User: I have a 63-residue minibinder modelled against a DUF4123 domain-containing protein from Burkholderiales. How does it sit on the target before anything is changed?
Target sequence: MNAAALATAQIRSALWDRPDGRVHAVVDGGVIPGLLERLQAGQSVGWDCLQRGALKPEAAAQAAYIVELQPEADLTGWLLGEACTAFEGWGVLMTSNRPLLAMREHSRDLAEVRTPEGRRRPWRWWDPELLALLLPGLAPSQLDAFFAAGQQLVCPGARRWTWWQRLDGVLDSQVRERVN
Starting binder sequence: MSDEELLAEIKKVLDLLIRKAREYGDSSMEDIVDYALEQFKGYGLSEEMIKAIRDYVAENFNK

Here is the predicted structure of the unmutated complex.
Amino acid sequence: MNAAALATAQIRSALWDRPDGRVHAVVDGGVIPGLLERLQAGQSVGWDCLQRGALKPEAAAQAAYIVELQPEADLTGWLLGEACTAFEGWGVLMTSNRPLLAMREHSRDLAEVRTPEGRRRPWRWWDPELLALLLPGLAPSQLDAFFAAGQQLVCPGARRWTWWQRLDGVLDSQVRERVN
Amino acid sequence: MSDEELLAEIKKVLDLLIRKAREYGDSSMEDIVDYALEQFKGYGLSEEMIKAIRDYVAENFNK
């Protein structure tokens, strides 16, 4: 079957396919210049920083943010479209029935790695390139942690989009092409 | 999965983390090792495997 490659509208449909579903994006301010200003000016339902605590302005500008997307919002159209070509690897999407607070806490938990000394160190788990290598190699208990919110992870791209989910306890993935 | 197969998978992740560390300058060799040990801890990594991971990062980080 040579079904047409996905247009932005079809991607949007796929993301909100779940009944009463919500879509959250983890977006890397180090990849998208001016991300924080864009979020502050927008009229999204909500967003928050993945770093705990207060940040100095320079750090806040480069931080990762979680954003609850609305299907018809300007930010949504931009992230799913232009941003995918302009800022490769900008982040990851999550589809679920969970509210922003739950997905923020889940995303923050994933972003912290403890050192042997007990310190917490942030890491960019939302990098689509990293997810593609990491997820297939994780043990079941680590996969349970990644998908603990019951979410689907969606890695955007200029052309290739990858949907990752747990299906009956097994990692499942689907790769789809988009129209350029 | 055998230890050999597992180490091969871990090395793919290590190669990416080393490349990202070079590109962004924001991760030390210790950070890369810590990330990998945490993410693959579900396999109950042996001391031999942990040493192999550390050696691999040390050998490749400065290339």
């Amino acid at each position: 079957m040579n079904a047409a490659a996905l247009a932005t509208a079809q991607i949007r449909s796929a993301l909100w396919d779940r009944p009463d579903g919500r879509v959250h994006a983890v977006v890397d301010g180090g990849v998208i210049p001016g991300l924080l200003e864009r979020l502050q000016a927008g009229q999204s339902v909500g967003w928050d920083c993945l770093q705990r605590g207060a940040l100095k302005p320079e750090a806040a500008a480069q931080a990762a943010y979680i954003v609850e997307l609305q299907p018809e919002a300007d930010l949504t159209g931009w992230l799913l479209g232009e941003a995918c070509t302009a800022f490769e690897g900008w982040g990851v999407l999550m589809t679920s029935n969970r509210p922003l607070l739950a997905m923020r806490e889940h995303s923050r938990d994933l972003a912290e790695v403890r050192t042997p000394e007990g310190r917490r160190r942030p890491w960019r788990w939302w990098d689509p390139e990293l997810l593609a290598l990491l997820l297939p190699g994780l043990a079941p208990s680590q996969l349970d942690a990644f998908f603990a919110a019951g979410q689907q992870l969606v890695c955007p791209g200029a052309r290739r989009w990858t949907w990752w989910q747990r299906l009956d306890g097994v990692l499942d993935s689907q790769v789809r092409e988009r129209v350029n | 999965m055998s230890d050999e197969e597992l180490l091969a998978e871990i090395k793919k992740v290590l190669d990416l983390l080393i490349r990202k560390a070079r590109e962004y300058g924001d991760s030390s060799m210790e950070d890369i090792v810590d990330y990998a040990l945490e993410q693959f801890k579900g396999y109950g990594l042996s001391e031999e495997m942990i040493k192999a991971i550390r050696d691999y990062v040390a050998e490749n980080f400065n290339k």

Reply: The binder is three helices, and the first two make nearly all the contacts. On helix 1, V13, L16 and L17 form a greasy stripe against the target's L130, L133, L134 and W123. Beside it, binder R19 and K20 form salt bridges with target E129, and K20 also reaches target D127. Y24 rests on target R124, and D26, in the loop after helix 1, pairs with that same arginine. On helix 2, D31 pairs with target R121, Y35 sits against target V113 and W123, F40 covers target L134, and Y43 hydrogen-bonds to the backbone of target G137. E38 uses its own backbone to hydrogen-bond target Q142, which K41 also touches. All of this, structures and rankings alike, is computed; no experiment has tested any of it.

User: Take a variant with two changes, D to Y at position 26 and D to P at position 31. How does it rank?

Reply: Far worse than the incumbent, so the starting design stays. The model finds no placement it trusts, so no new contacts can be read. Both aspartates had paired with target arginines, D26 with R124 and D31 with R121. Neither tyrosine nor proline carries a negative charge, so losing both pairings probably contributes.

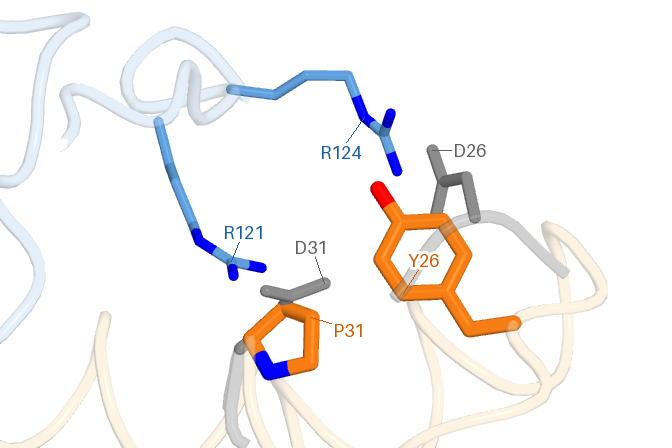
D26Y and D31P laid onto the earlier design's pose, with the old side chains in gray, the new ones in orange and target R121 and R124 in blue. Only one of the repeated predictions is pictured each time, with dashes for its possible hydrogen bonds; the description keeps to bonds found in a majority of the models.

User: Next, from the same starting design, K to Y at position 20 and K to S at position 41. What happens?

Reply: It ranks worse, and the incumbent holds. K20 had salt bridges to target D127 and E129; Y20 keeps only a hydrogen bond and some contact with D127. At position 41, the short serine hardly reaches target Q142, where the lysine had rested. The likely cost is the lost positive charge beside two target acids, though the two changes aren't separated.

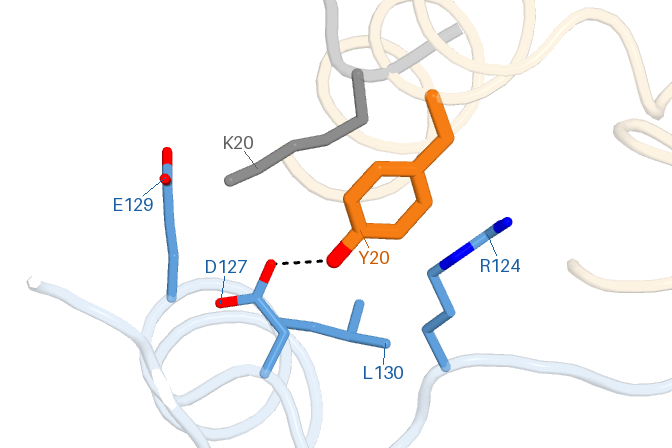
K20Y near target R124, D127, E129 and L130.

User: What about E to S at position 38 with F to I at position 40?

Reply: A large predicted loss; nothing is carried forward. The variant has no reliable pose. Before the change, E38 touched target V113 and hydrogen-bonded Q142 through its backbone, while F40 covered target L134. Isoleucine is greasy but smaller than phenylalanine and not aromatic, which may leave L134 less well covered.

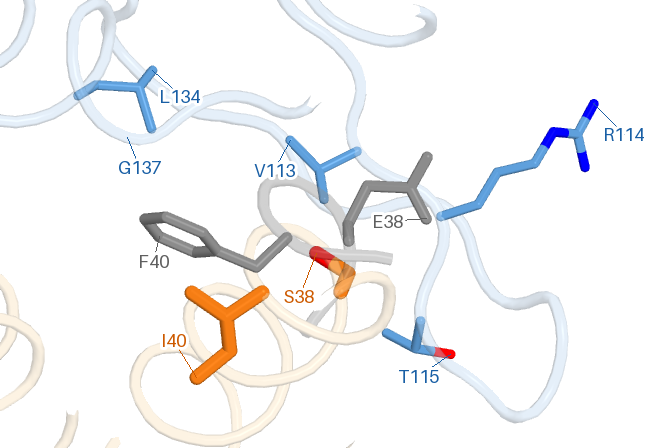
E38S and F40I near target V113, R114, T115, L134 and G137.

User: And R to K at position 19 together with E to K at position 38?

Reply: This variant also ranks far worse, and the starting design remains the incumbent. Again the model can't place it with confidence. R19 had paired with target E129, and lysine keeps that positive charge, so charge at 19 doesn't explain the drop. Position 38 goes from negative to positive, which may matter more, but the pair can't be untangled.

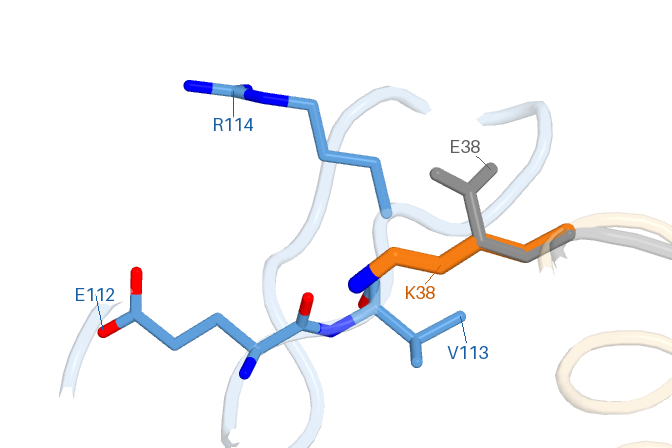
E38K laid onto the earlier design's pose, near target E112, V113 and R114.

User: Three at once now: L to K at position 16, R to I at position 19 and Y to E at position 43.

Reply: Ranked far worse, so the incumbent is unchanged, and the pose is not dependable. The old L16 sat against target E129, L130 and L133, R19 paired with E129, and Y43 bonded to the backbone of G137 while covering L138 and A139. The variant disturbs all three spots, swapping greasy for charged at two and charged for greasy at the third. That mismatch is a plausible cause, with no way to apportion it.

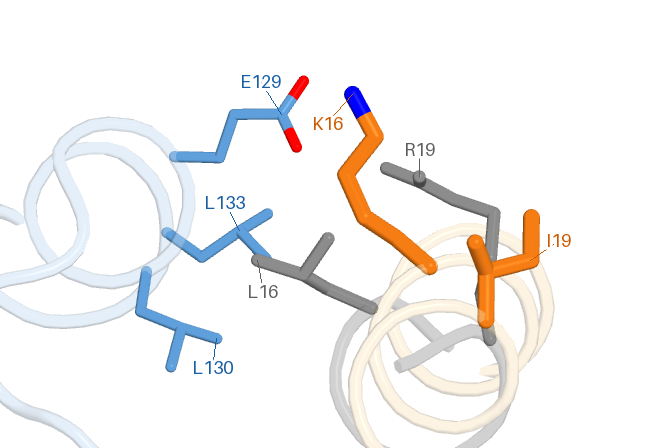
L16K and R19I near target E129, L130 and L133.

User: How does Q to H at position 39 with K replacing Y at position 43 fare?

Reply: Much worse, and it is set aside. Here the model does give contacts, but the binder has shifted. H39 still touches target L134 and adds L138, while K43 only grazes G137, where Y43 had a hydrogen bond and covered L138 and A139. E30 and D34 of the binder now pair with target R119, but F40 and K41 lose their contacts and E38 its backbone hydrogen bond. Losing the tyrosine's broad aromatic surface may be what loosens this end.

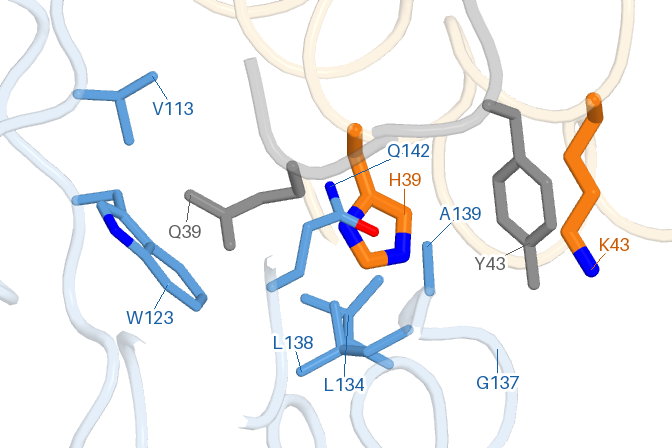
Q39H and Y43K near target V113, W123, L134, G137, L138, A139 and Q142.

User: Next is R to Q at position 19, F to L at position 40 and K to Y at position 41.

Reply: The result is a large predicted loss, leaving the starting design in place. No trustworthy pose emerges. The incumbent's R19 pairs with target E129, F40 covers L134 and K41 rests on Q142. Glutamine can't form that salt bridge, and leucine, like the earlier isoleucine, lacks the aromatic ring at 40. Either could contribute.

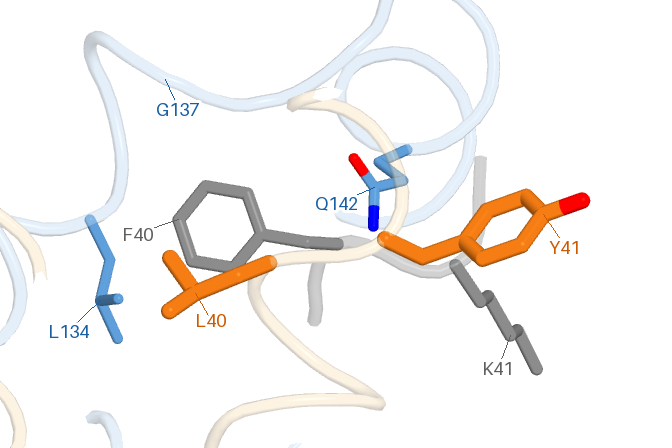
F40L and K41Y near target L134, G137 and Q142.

User: Now Y to G at position 24, D to E at position 34 and Y to I at position 35.

Reply: This one ranks better and becomes the new incumbent, with all three changes carried forward. I35 still sits against target V113 and W123, as Y35 did, and a greasy side chain suits those neighbors. G24, though, has no side chain to rest on target R124, and D26 loses its salt bridge there. Position 34 has no firm contact before or after. L17 adds contact with target L130, but the contacts alone don't account for the gain.

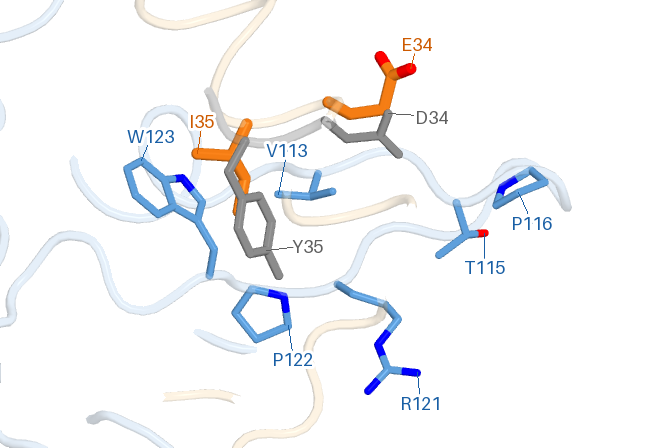
Y35I and D34E near target V113, T115, P116, R121, P122 and W123.

User: Building on that, G to F at position 24 and E to D at position 47?

Reply: Another predicted gain, and both changes stay. F24 fills the space glycine left, resting on target G30, V31 and R124, and D26 regains its salt bridge with R124. Position 47, on helix 3, makes no lasting contact either way. The added aromatic surface at 24 is the likelier source, though the changes came together.

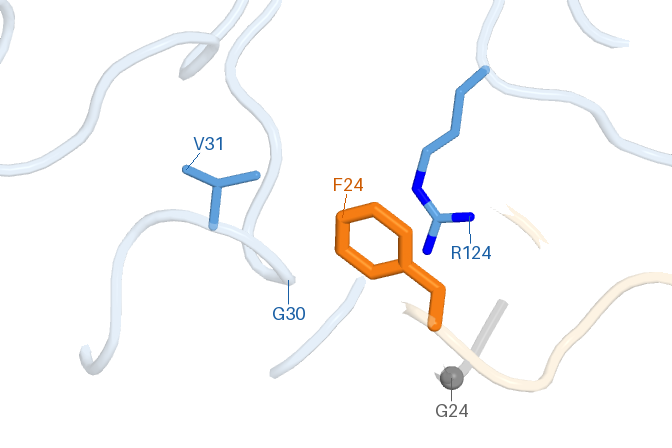
G24F near target G30, V31 and R124.

User: From this incumbent, try F to Y at position 24, E to K at position 34 and I to E at position 35.

Reply: It ranks far worse and is dropped, with no confident placement. In the incumbent, F24 rests on target G30, V31 and R124, E34 only brushes the target, and I35 sits against V113 and W123. Putting a charged glutamate where isoleucine met that greasy pair is a reasonable suspect, but not an isolated one.

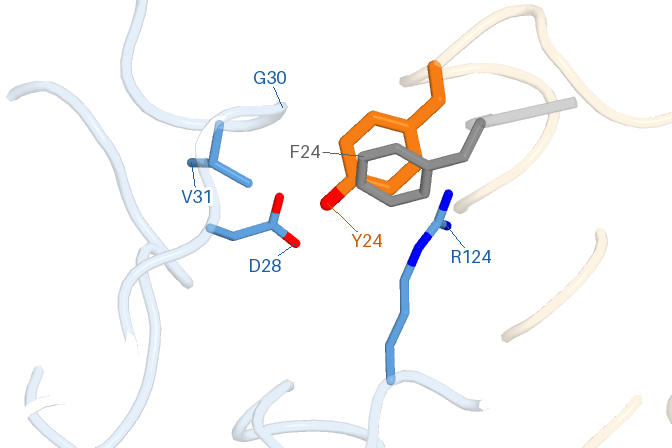
F24Y near target D28, G30, V31 and R124.

User: What do E to T at position 9 and K to R at position 20 do?

Reply: They rank better together, and both join the incumbent. R20 keeps the salt bridges to target D127 and E129 that K20 had, as its positive charge allows. T9 just grazes target L133 and G137, where E9 had no steady contact. Elsewhere D31 gains contact with target R121, while F24 loses V31 and Q39 loses L134. These mixed shifts don't show which change helps.

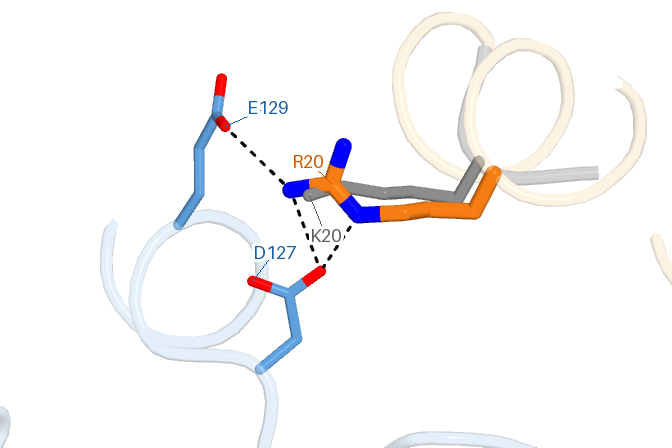
K20R near target D127 and E129.

User: Next, K to S at position 12, L to I at position 16, and F to Y at position 24 again.

Reply: Worse, so the incumbent keeps its place. Yet the contacts barely move: S12 still meets target L133, I16 still meets E129, L130 and L133, and Y24 still rests on G30 and R124. I35 even regains V113. The contacts don't explain this loss.

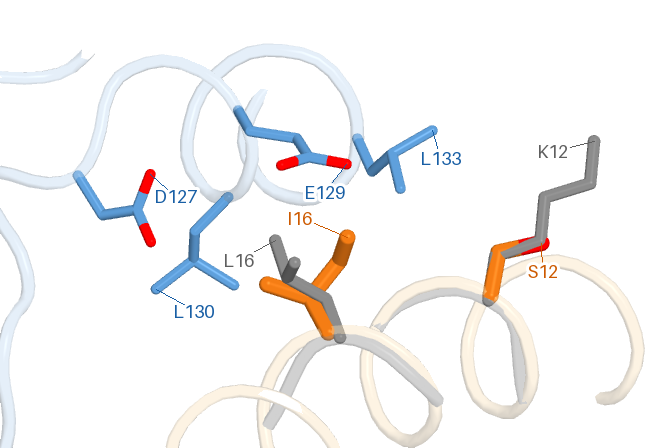
L16I and K12S near target D127, E129, L130 and L133.

User: And K to H at position 12 with F to M at position 24?

Reply: The variant falls far behind the incumbent and is not kept. H12 has only slight contact with target L133, where K12 sat firmly. M24 keeps the contacts F24 had with target G30 and R124, but it isn't aromatic, and that may count against it. The two effects stay mixed.

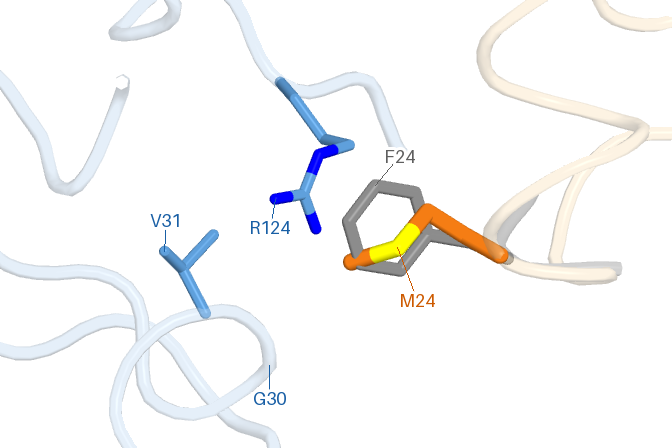
F24M near target G30, V31 and R124.

User: Here is a swap of roles: L to R at position 16 and R to A at position 20.

Reply: It ranks about level with the incumbent, which stays. A20 loses the salt bridges to target D127 and E129, but R16 now makes both while still covering L130 and L133. One positive charge replacing another plausibly explains the near-even result.

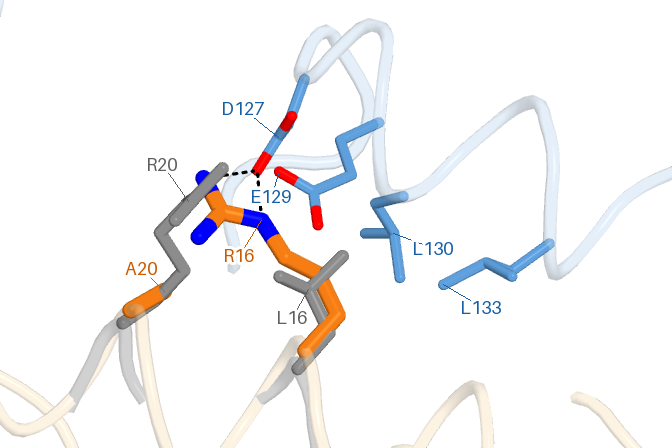
L16R and R20A near target D127, E129, L130 and L133.

User: L to K at position 17, with K to R at position 41?

Reply: Far worse, with no dependable pose, so neither change is kept. L17 had sat against target W123, and K41 against Q142. Arginine keeps the charge at 41, so the more suspicious change is the charged lysine facing a large aromatic side chain at 17.

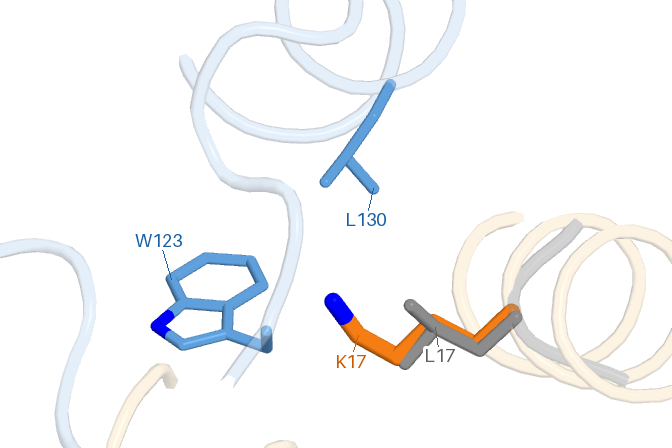
L17K laid onto the earlier design's pose, near target W123 and L130.

User: Then a gentler one at that position: L to I at 17, alongside M to Q at position 1.

Reply: Also a large predicted loss, and the incumbent stands. I17 still touches target W123, and it is as greasy as leucine, so charge can't be the issue here. M1 had only a faint contact with target G137, which Q1 loses. The contacts don't explain so big a drop.

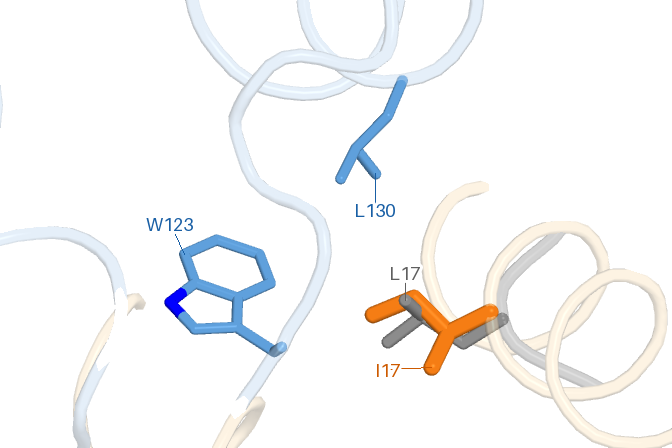
L17I near target W123 and L130.

User: What about K to P at position 12 and L to V at position 16?

Reply: No real change in rank, so the incumbent is kept. P12 still meets target L133. V16 holds on to E129 and L130 but loses L133, as a smaller side chain might, while T9 gains contact with G137. Those small shifts may offset each other.

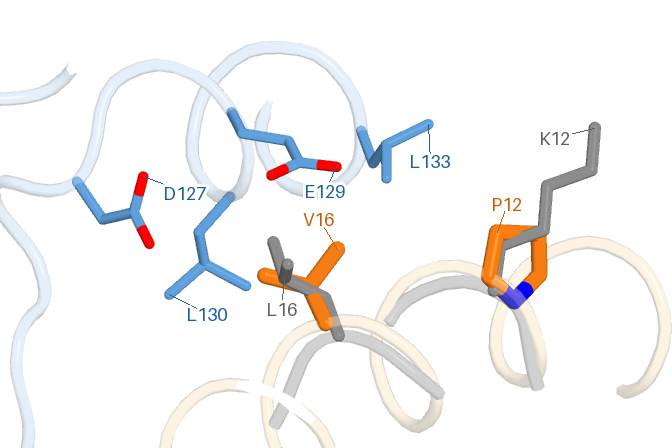
L16V and K12P near target D127, E129, L130 and L133.

User: And I to L at position 35 with E to K at position 38?

Reply: It ranks far worse, and the model can't place it confidently. I35 had sat against target W123, and E38's backbone had bonded Q142. Leucine is as greasy as isoleucine, so the reversed charge at 38 is the more obvious suspect, though the pairing leaves that unproven.

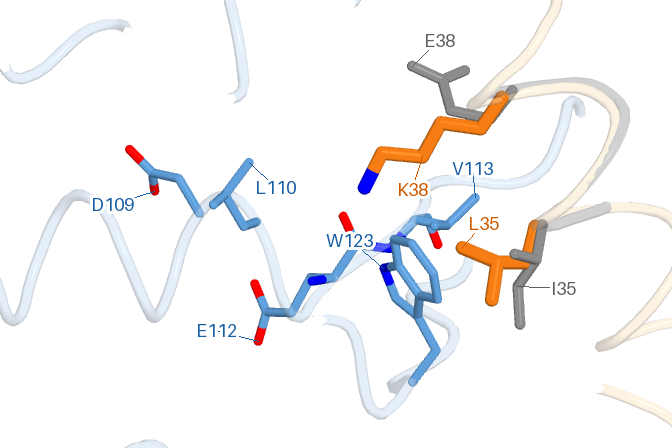
I35L and E38K laid onto the earlier design's pose, near target D109, L110, E112, V113 and W123.

User: Which design comes out on top, and how does it differ from the start?

Reply: The best is the incumbent set by the T9 and R20 variant. It ranks far better than the start, with a confidently predicted interface, and differs by E9T, K20R, Y24F, D34E, Y35I and E47D.
Final binder sequence: MSDEELLATIKKVLDLLIRRAREFGDSSMEDIVEIALEQFKGYGLSDEMIKAIRDYVAENFNK

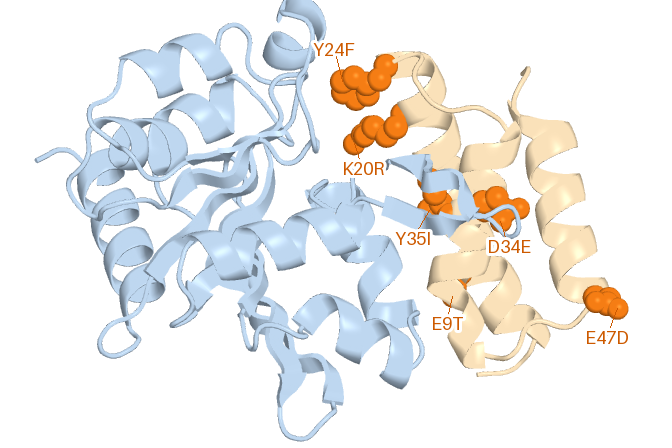
The whole final complex, target in pale blue and binder in pale orange, with the side chains that differ from the start shown as orange spheres.

User: So what does this target want from a binder?

Reply: The predictions favor a greasy helix 1 face flanked by positive charge. Binder L17 belongs against target W123; lysine and even isoleucine there came with large losses, always beside another change. Position 16, over target L130 and L133, is more forgiving: valine or arginine ranked about level in their pairings. Near target D127 and E129, a positive charge at 20 is favored, or at 16 if 20 gives it up. R19 pairs with E129, and every variant replacing it fell far behind, though never alone.

Negative side chains at 26 and 31 suit target R124 and R121; the one variant removing both did badly. At 24, phenylalanine appears in the best design. Tyrosine and methionine keep similar contacts but ranked lower in mixed variants, so that preference is tentative. At 35, isoleucine suits W123, while glutamate is a poor match on chemical grounds.

Toward the end of helix 2, the predictions favor aromatic side chains at 40, over target L134 and L138, and at 43, where tyrosine also bonds to G137's backbone. Smaller greasy residues at 40 and charged ones at 43 are best avoided. Keep E38 too: serine and lysine both came with large losses, though its bond to Q142 runs through the backbone, so the reason is unclear. K41, resting on Q142, also has no proven substitute. Since most changes arrived in groups, treat each of these as a lead to test singly.